Researcher: The target is region 4 of Streptomyces sigma-70, a bacterial transcription initiation factor. Where does the 89-residue minibinder sit on it?

Target sequence: MDMYRVIARRVTGGWQLHVRDTDMEPVWTKGLHGALDVARQAISQATNEPPDSVQVAMSFDLGPELSPAVRSAVQATVDAHKAQVRAAAQLRETARRLREAGLTGRDMAQVLGVSPQRVSQLLSRPAGDDASDG

Starting binder: SLIKILEKLLKKIEKGEITKDEIVSELENMLEKQKLTKRQRSFVKVALWMVQYIEDFNEKEFAKYLKEAIDYLKDFEDEEEEEEEEEED

Computed backbone of the complex, before any changes:
């Protein structure tokens, strides 16, 4: 497998891409846009592998103060997304129960505080985990 | 579509057929190579962050999140290309 772990370390004016478990020198890049491609091309040249056969798993090192701060902020963002996903699942289950109780889609929208379009979206799919096993 | 790619990734994870580094690489490729709506991009980024930044990575918790996220994103699959229109303001 041509999988490489690359650590992008922050330096003055840019980034150094460190390819782990190789003897490659770090590869400098000014910004992270396109850094995956920069890493793939450098690895391809050093190993004589075609660039499209090189897979990269990139991570970031901003030093002992900023890396933990980023990790904490990212964790907070992850938690917010998890809550959003759980809320949507709960709304779908609730919408189904309201339909079984005889509410119209327009009344469901009012009760749930969402648009009628959102109610249609919630009711248009079967429950993934409970309805079928694919 | 992104949904189908995510479903294939989920199946690999549930079967134990994919490593953490491979998951990172696949998510990175989605962000780089797939055309994504703003909503899709946000959720793929969050999935990537869960794998990259969570010290005690738990495949079961990640698979559960991914499955629920896929179901969530299906509600908005035909919502679409809003990225090009939202920025006019």
């Amino acid at each position: 497998m041509d999988m490489y772990r690359v650590i992008a370390r922050r330096v003055t004016g840019g980034w150094q891409l460190h390819v782990r478990d190789t003897d490659m020198e770090p590869v400098w890049t000014k910004g992270l846009h396109g850094a995956l491609d920069v890493a793939r091309q450098a690895i391809s040249q050093a190993t004589n592998e075609p660039p499209d056969s090189v897979q990269v798993a990139m991570s970031f090192d901003l030093g002992p103060e900023l890396s933990p701060a980023v990790r904490s902020a990212v964790q907070a963002t992850v938690d917010a997304h998890k809550a959003q996903v759980r809320a949507a699942a709960q709304l779908r289950e609730t919408a189904r129960r309201l339909r079984e109780a005889g509410l119209t889609g327009r009344d469901m929208a009012q009760v749930l505080g969402v648009s009628p379009q959102r109610v249609s979206q919630l009711l248009s799919r079967p429950a993934g985990d409970d309805a079928s096993d694919g | 579509s992104l949904i189908k790619i995510l479903e294939k990734l989920l199946k690999k994870i549930e079967k134990g057929e994919i490593t953490k580094d491979e998951i990172v690489s696949e998510l990175e490729n989605m962000l780089e190579k797939q055309k994504l709506t703003k909503r899709q991009r946000s959720f793929v980024k969050v999935a990537l962050w869960m794998v990259q930044y969570i010290e005690d990575f738990n495949e079961k918790e990640f698979a559960k999140y991914l499955k629920e996220a896929i179901d969530y994103l299906k509600d908005f699959e035909d919502e679409e290309e809003e990225e090009e229109e939202e920025e006019e303001d």

Modeller: It lies across target strands and helices, covering nonpolar patches flanked by arginines. All structures and binding changes here are computed, not measured. Mutations are always in the binder, and the partners they touch belong to the target.

Researcher: The first step changes glutamate 32 to alanine and valine 46 to isoleucine. Glu32 forms a salt bridge with target Arg40, and Val46 rests against Val78 and His81. What is the predicted effect on binding?

Modeller: Decline. Ile46 keeps both partners, but the bridge disappears, as does packing by binder residues 22, 24 and 25. The lost charge pair may matter, though neither mutation is isolated. The starting design stays.

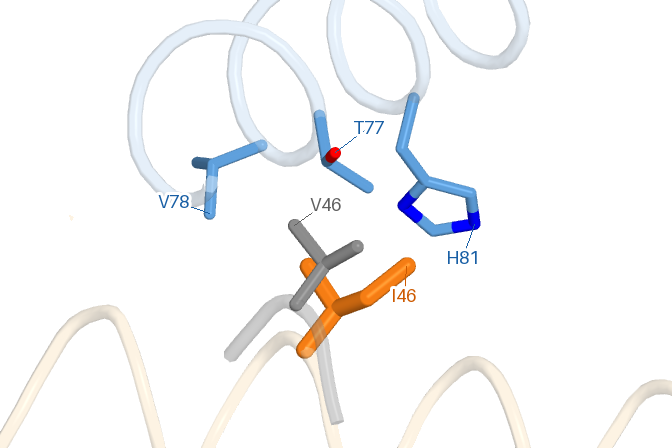
Valine 46 to isoleucine near target Thr77, Val78 and His81, with the old side chain gray, the new one orange and target residues blue. In every panel, a dashed line is a polar contact in that particular model; the text follows the consensus of the predictions, so the two can differ.

Researcher: Next come asparagine 29 to aspartate and glutamine 52 to methionine. Asn29 hydrogen-bonds to target Arg40, and Gln52 to the Met58 backbone. Is this favourable?

Modeller: No, it is predicted to be unfavourable. Both bonds go, Met52 only grazes Met58 and Ser59, and binder residues 22, 24 and 25 again lose their packing. Methionine probably cannot replace an amide that bonds to backbone.

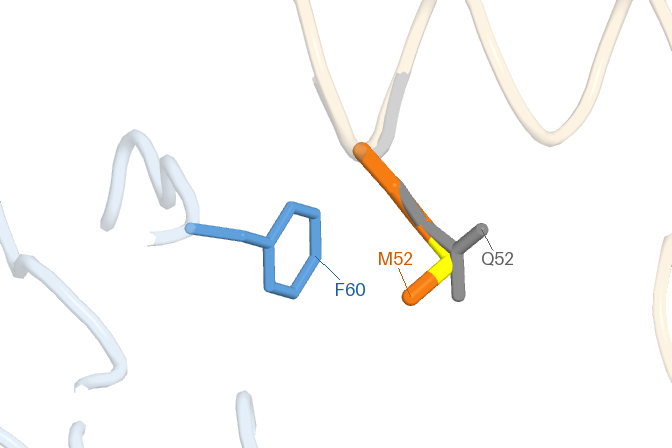
Glutamine 52 to methionine near target Phe60, with the old binder laid onto the new pose.

Researcher: Would binding be better or worse with just valine 46 to alanine, shortening the side chain against target Val78 and His81?

Modeller: Neither, it is expected to be similar, so the starting design stays. Ala46 touches only His81, and binder Glu68 leaves target Val85. Valine's contact with Val78 seems dispensable.

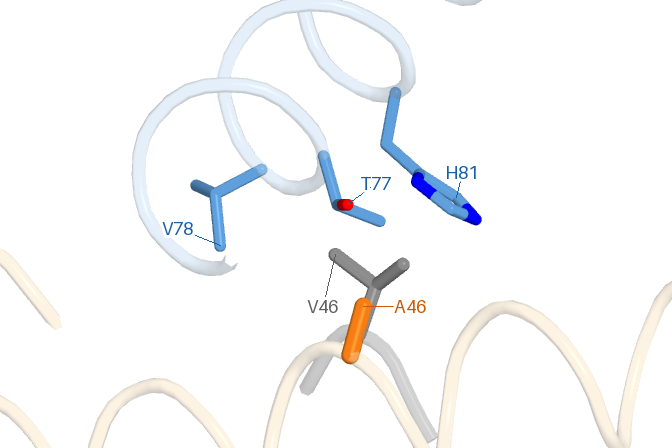
Valine 46 to alanine beside target Thr77, Val78 and His81.

Researcher: Take glutamate 28 to glutamine with isoleucine 54 to leucine. Glu28 touches target Leu36 and hydrogen-bonds to the Met58 backbone, while Ile54, in a loop, brushes Gln75. Does the binder hold on as well?

Modeller: Yes, and even better in the prediction, making this the best design so far. Gln28 keeps those contacts and adds packing against Met58, Leu54 settles against Gln75, and binder Ser25 gains a hydrogen bond to the target's Val56 backbone. A neutral amide may suit this nonpolar patch better than a charge, but either mutation could be responsible.

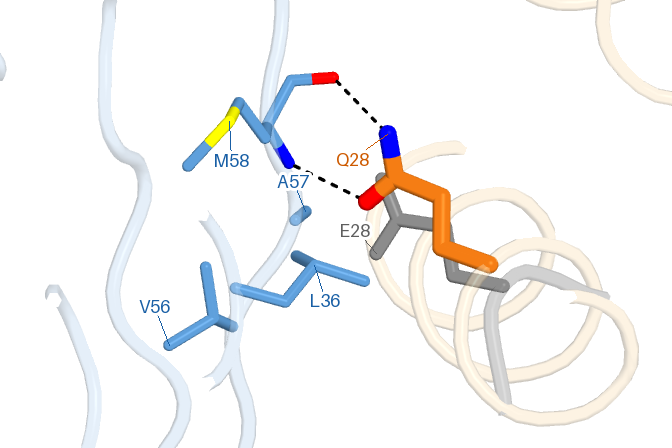
Glutamate 28 to glutamine among target Leu36, Val56, Ala57 and Met58.

Researcher: In that design, binder Lys33 sits near target Arg40, another positive charge. Is lysine 33 to arginine worth pursuing?

Modeller: Not for predicted binding, which is about unchanged, so lysine stays. Arg33 presumably preserves the same repulsion. Binder Phe76 loses contact with target Arg118 at no evident cost.

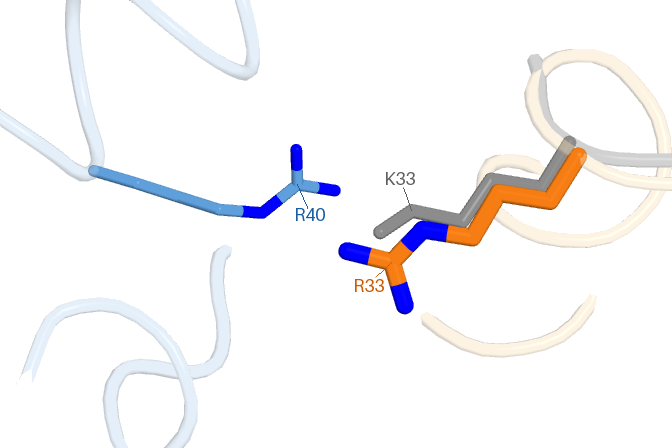
Lysine 33 to arginine near target Arg40.

Researcher: Which way does affinity move with serine 25 to alanine and methionine 50 to proline? Ser25 touches target Met3 and Ala57 besides bonding to Val56, and Met50 leans on Val78.

Modeller: Downward, as computed. Ala25 retains only Met3, and Pro50 has no stable partner. Removing the hydroxyl removes a hydrogen bond, and proline may also distort the binder's third helix.

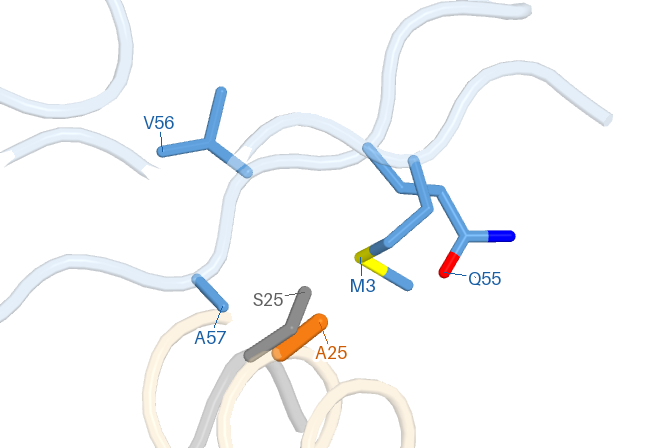
Serine 25 to alanine beside target Met3, Gln55, Val56 and Ala57.

Researcher: Asparagine 29 to tryptophan replaces a hydrogen-bond partner of target Arg40. What is the predicted consequence?

Modeller: None, or nearly so, and asparagine stays. Trp29 makes no lasting contact, so that bond seems optional. The earlier decline with Asp29 and Met52 thus more likely reflects the methionine or the added charge.

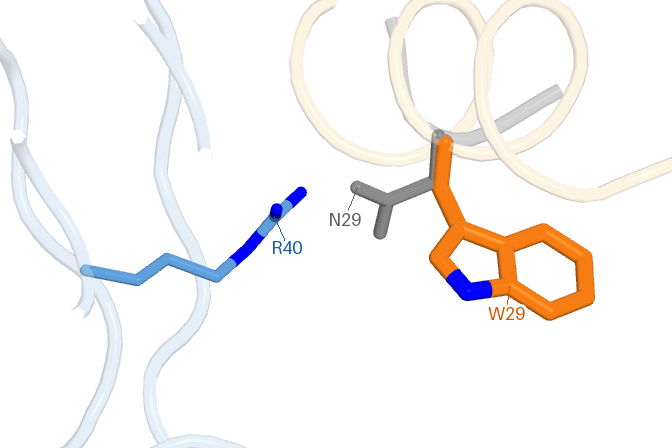
Asparagine 29 to tryptophan near target Arg40.

Researcher: Is tyrosine 53 to asparagine with aspartate 71 to glutamate favourable? Tyr53 covers target Val70 and Val74 and makes a backbone hydrogen bond with Arg71. Binder Asp71 pairs with target Arg92 and Arg125.

Modeller: No, the prediction is unfavourable. Asn53 has no steady partner, Glu71 holds only Arg125, and packing by binder residues 22, 24 and 25 disappears. Asparagine is plausibly too small and polar to cover the valines, though the lost Arg92 bridge could also count.

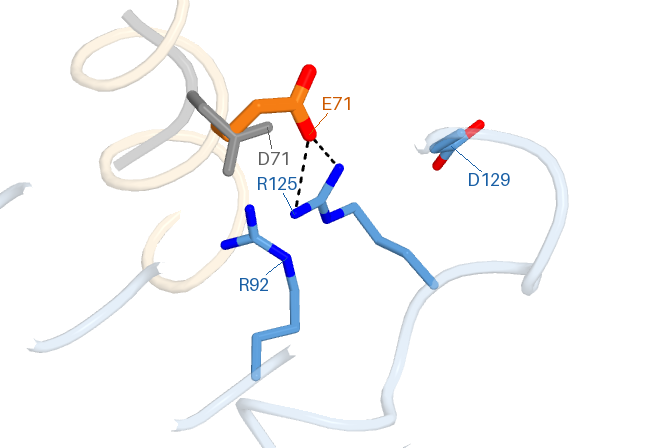
Aspartate 71 to glutamate near target Arg92, Arg125 and Asp129.

Researcher: Tyr65, on the binder's fourth helix, lies against target Lys82 and Val85. Is binding better or worse after tyrosine 65 to phenylalanine?

Modeller: Better, as modelled, and Phe65 joins the best design so far. The ring now meets His81 and Lys82. Only a hydroxyl is removed, which suggests that a wholly nonpolar ring sits more comfortably against this helix.

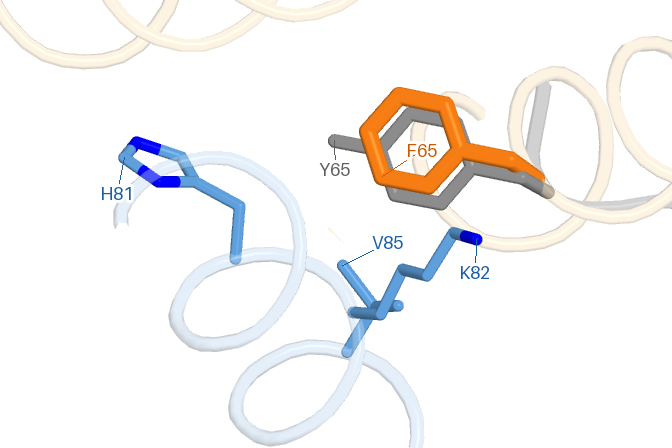
Tyrosine 65 to phenylalanine beside target His81, Lys82 and Val85.

Researcher: Now take glutamate 55 to histidine and alanine 69 to arginine. Glu55 forms a salt bridge with target Arg71, and Ala69 just reaches Val85. Does the binder still hold on as well?

Modeller: No, it is predicted to hold far less well. His55 only skims Arg71. Arg69 hydrogen-bonds to His81 and presses on Val85, which binder Phe43 no longer touches. The lost bridge, crowding by arginine, or both may outweigh the new contacts.

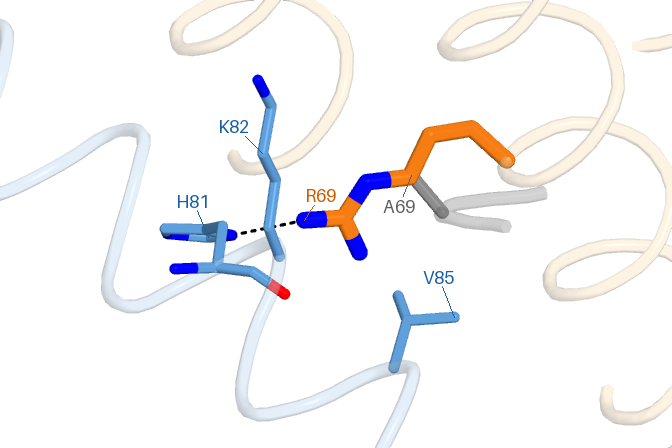
Alanine 69 to arginine beside target His81, Lys82 and Val85.

Researcher: Is phenylalanine 65 to leucine with glutamate 87 to histidine worth pursuing? Phe65 contacts target His81 and Lys82, while Glu87, in the acidic tail, has no regular partner.

Modeller: No, predicted binding is far worse. Leu65 keeps only Lys82, binder Glu68 leaves target Val85, and His87 stays unengaged. Leucine may lack the ring's reach, though reduced negative charge could also matter near so many arginines.

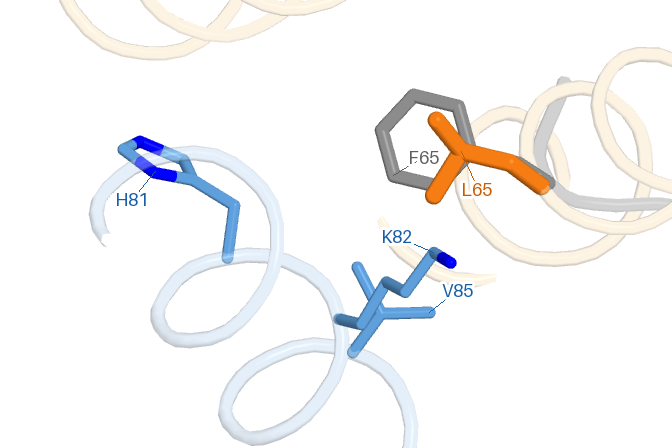
Phenylalanine 65 to leucine beside target His81, Lys82 and Val85.

Researcher: Where does affinity go with aspartate 21 to glutamine and aspartate 75 to glutamate? Asp21 pairs with target Arg5 and touches Ala57. Asp75 bridges Arg92, Arg118 and Arg125, with a backbone hydrogen bond to Gln121.

Modeller: Sharply downward in the prediction. Gln21 touches only Met3, Glu75 loses Arg125 and Gln121, and binder Gln28 lets go of target Met58. Some packing appears elsewhere, but it seemingly cannot replace well-placed short acids.

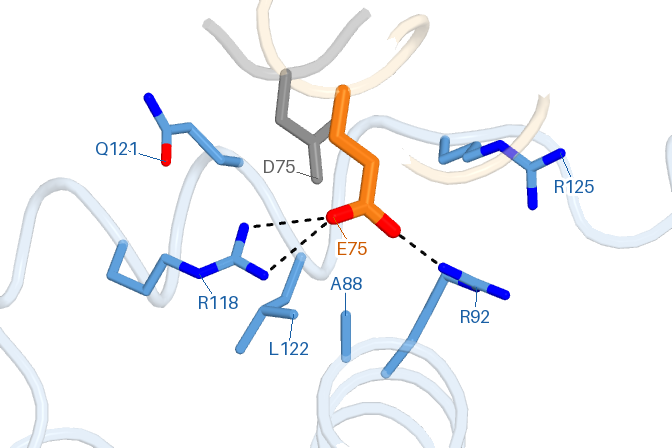
Aspartate 75 to glutamate among target Arg92, Arg118, Gln121 and Arg125.

Researcher: Valine 46 to threonine puts a hydroxyl where valine meets target Val78 and His81. What is your prediction?

Modeller: Decline. Thr46 keeps both partners and even hydrogen-bonds to His81. Since alanine is tolerated here, polarity is the likelier problem than size: burying a hydroxyl may cost more than its bond returns.

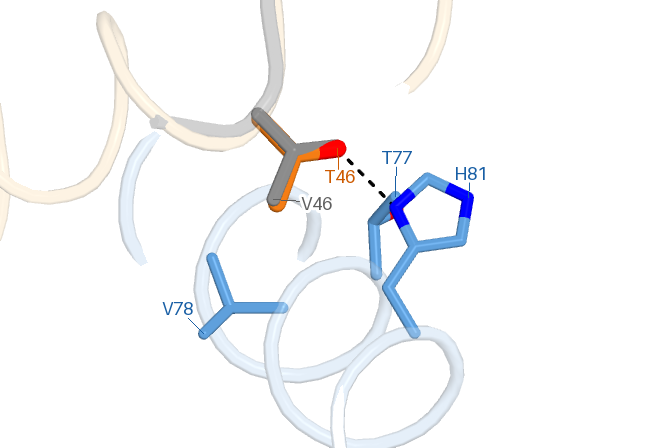
Valine 46 to threonine beside target Thr77, Val78 and His81.

Researcher: Are glutamate 22 to leucine and lysine 74 to proline favourable together? Glu22 rests on target Met3, and Lys74 on Arg125.

Modeller: No, they are computed to be strongly unfavourable. Leu22 keeps Met3, but Pro74 loses Arg125. Binder Phe43 and Glu55 also part from target Val85 and Arg71, respectively. Proline may disrupt the fourth helix beside binder Asp75, though its effect is not isolated.

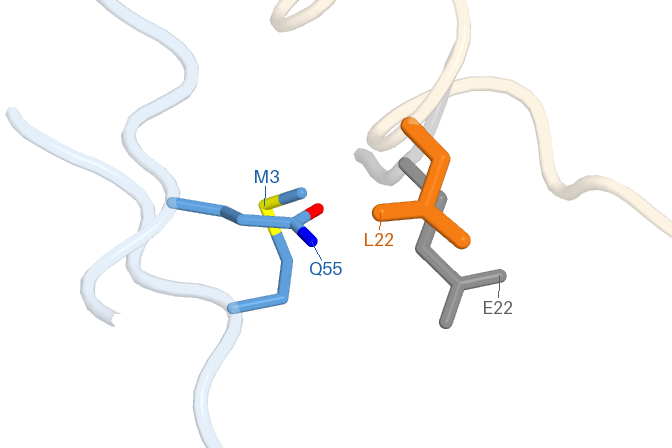
Glutamate 22 to leucine near target Met3 and Gln55.

Researcher: Is binding better or worse after phenylalanine 43 to tryptophan and tryptophan 49 to threonine? Phe43 lies against target His81 and Val85, and Trp49 against Val74 and Thr77.

Modeller: Better, by prediction, and both are carried forward. Trp43 keeps the same partners, while Thr49 retains only Val74. Binder Leu54 gains target Val74 and binder Phe65 gains Val78, although binder Tyr72 loses its hydrogen bond to Gln84. Redistributing bulk may let the helices fit more closely, but neither mutation can be credited alone.

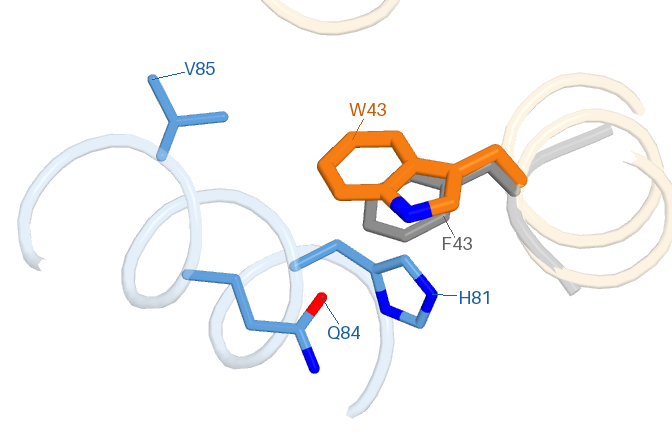
Phenylalanine 43 to tryptophan beside target His81, Gln84 and Val85.

Researcher: This step changes aspartate 21 to leucine and valine 24 to phenylalanine. Both old residues touch target Ala57, and Asp21 bridges to Arg5. Is the hold as good as before?

Modeller: No, the modelled hold is far weaker. Leu21 contacts Met3, Arg5 and Ala57, and Phe24 keeps Ala57, but the salt bridge goes. Binder Ser25 and Gln28 also lose their bonds to the target backbone. The extra bulk may push the helix off the strand.

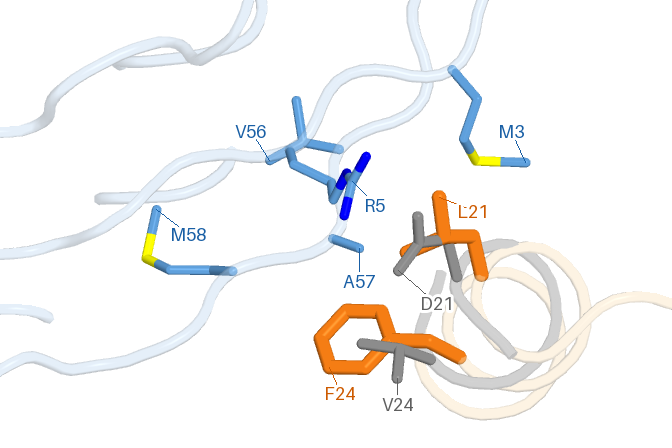
Aspartate 21 to leucine and valine 24 to phenylalanine near target Met3, Arg5, Val56, Ala57 and Met58.

Researcher: Which design is best overall?

Modeller: The one carrying Gln28, Trp43, Thr49, Leu54 and Phe65. It is predicted to bind far better than the start, with a confidently modelled interface.

Final binder: SLIKILEKLLKKIEKGEITKDEIVSELQNMLEKQKLTKRQRSWVKVALTMVQYLEDFNEKEFAKFLKEAIDYLKDFEDEEEEEEEEEED

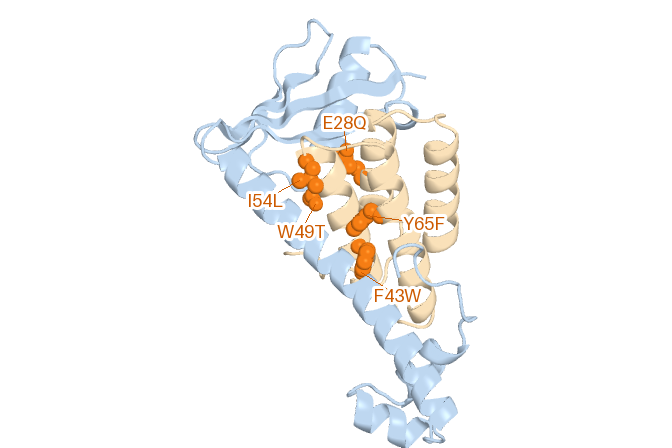
The whole final complex, with the target pale blue, the binder pale orange and side chains that differ from the start as orange spheres.

Researcher: What does this target want from a binder?

Modeller: The predictions favour acids facing its arginines: binder Asp21 at Arg5, Glu32 at Arg40, Glu55 at Arg71, and Asp71 and Asp75 at the cluster around Arg125. Along the target's strand, they favour neutral polar side chains that bond to backbone, namely binder Ser25, Gln28 and Gln52. Against the helix from target Val70 to Val85, they favour aromatic rings at binder positions 43, 53 and 65, nonpolar Met50 and Leu54, a small nonpolar residue at 46, and the smaller Thr49 alongside Trp43.

Much of this rests on paired mutations, so the preferences at 46 and 65 are clearest, while 29 and 33 tolerate the changes tried. The predictions argue against prolines in the contacting helices, hydroxyls at 46 or 65, bulk at 24 or 69, and trading a salt bridge for extra packing.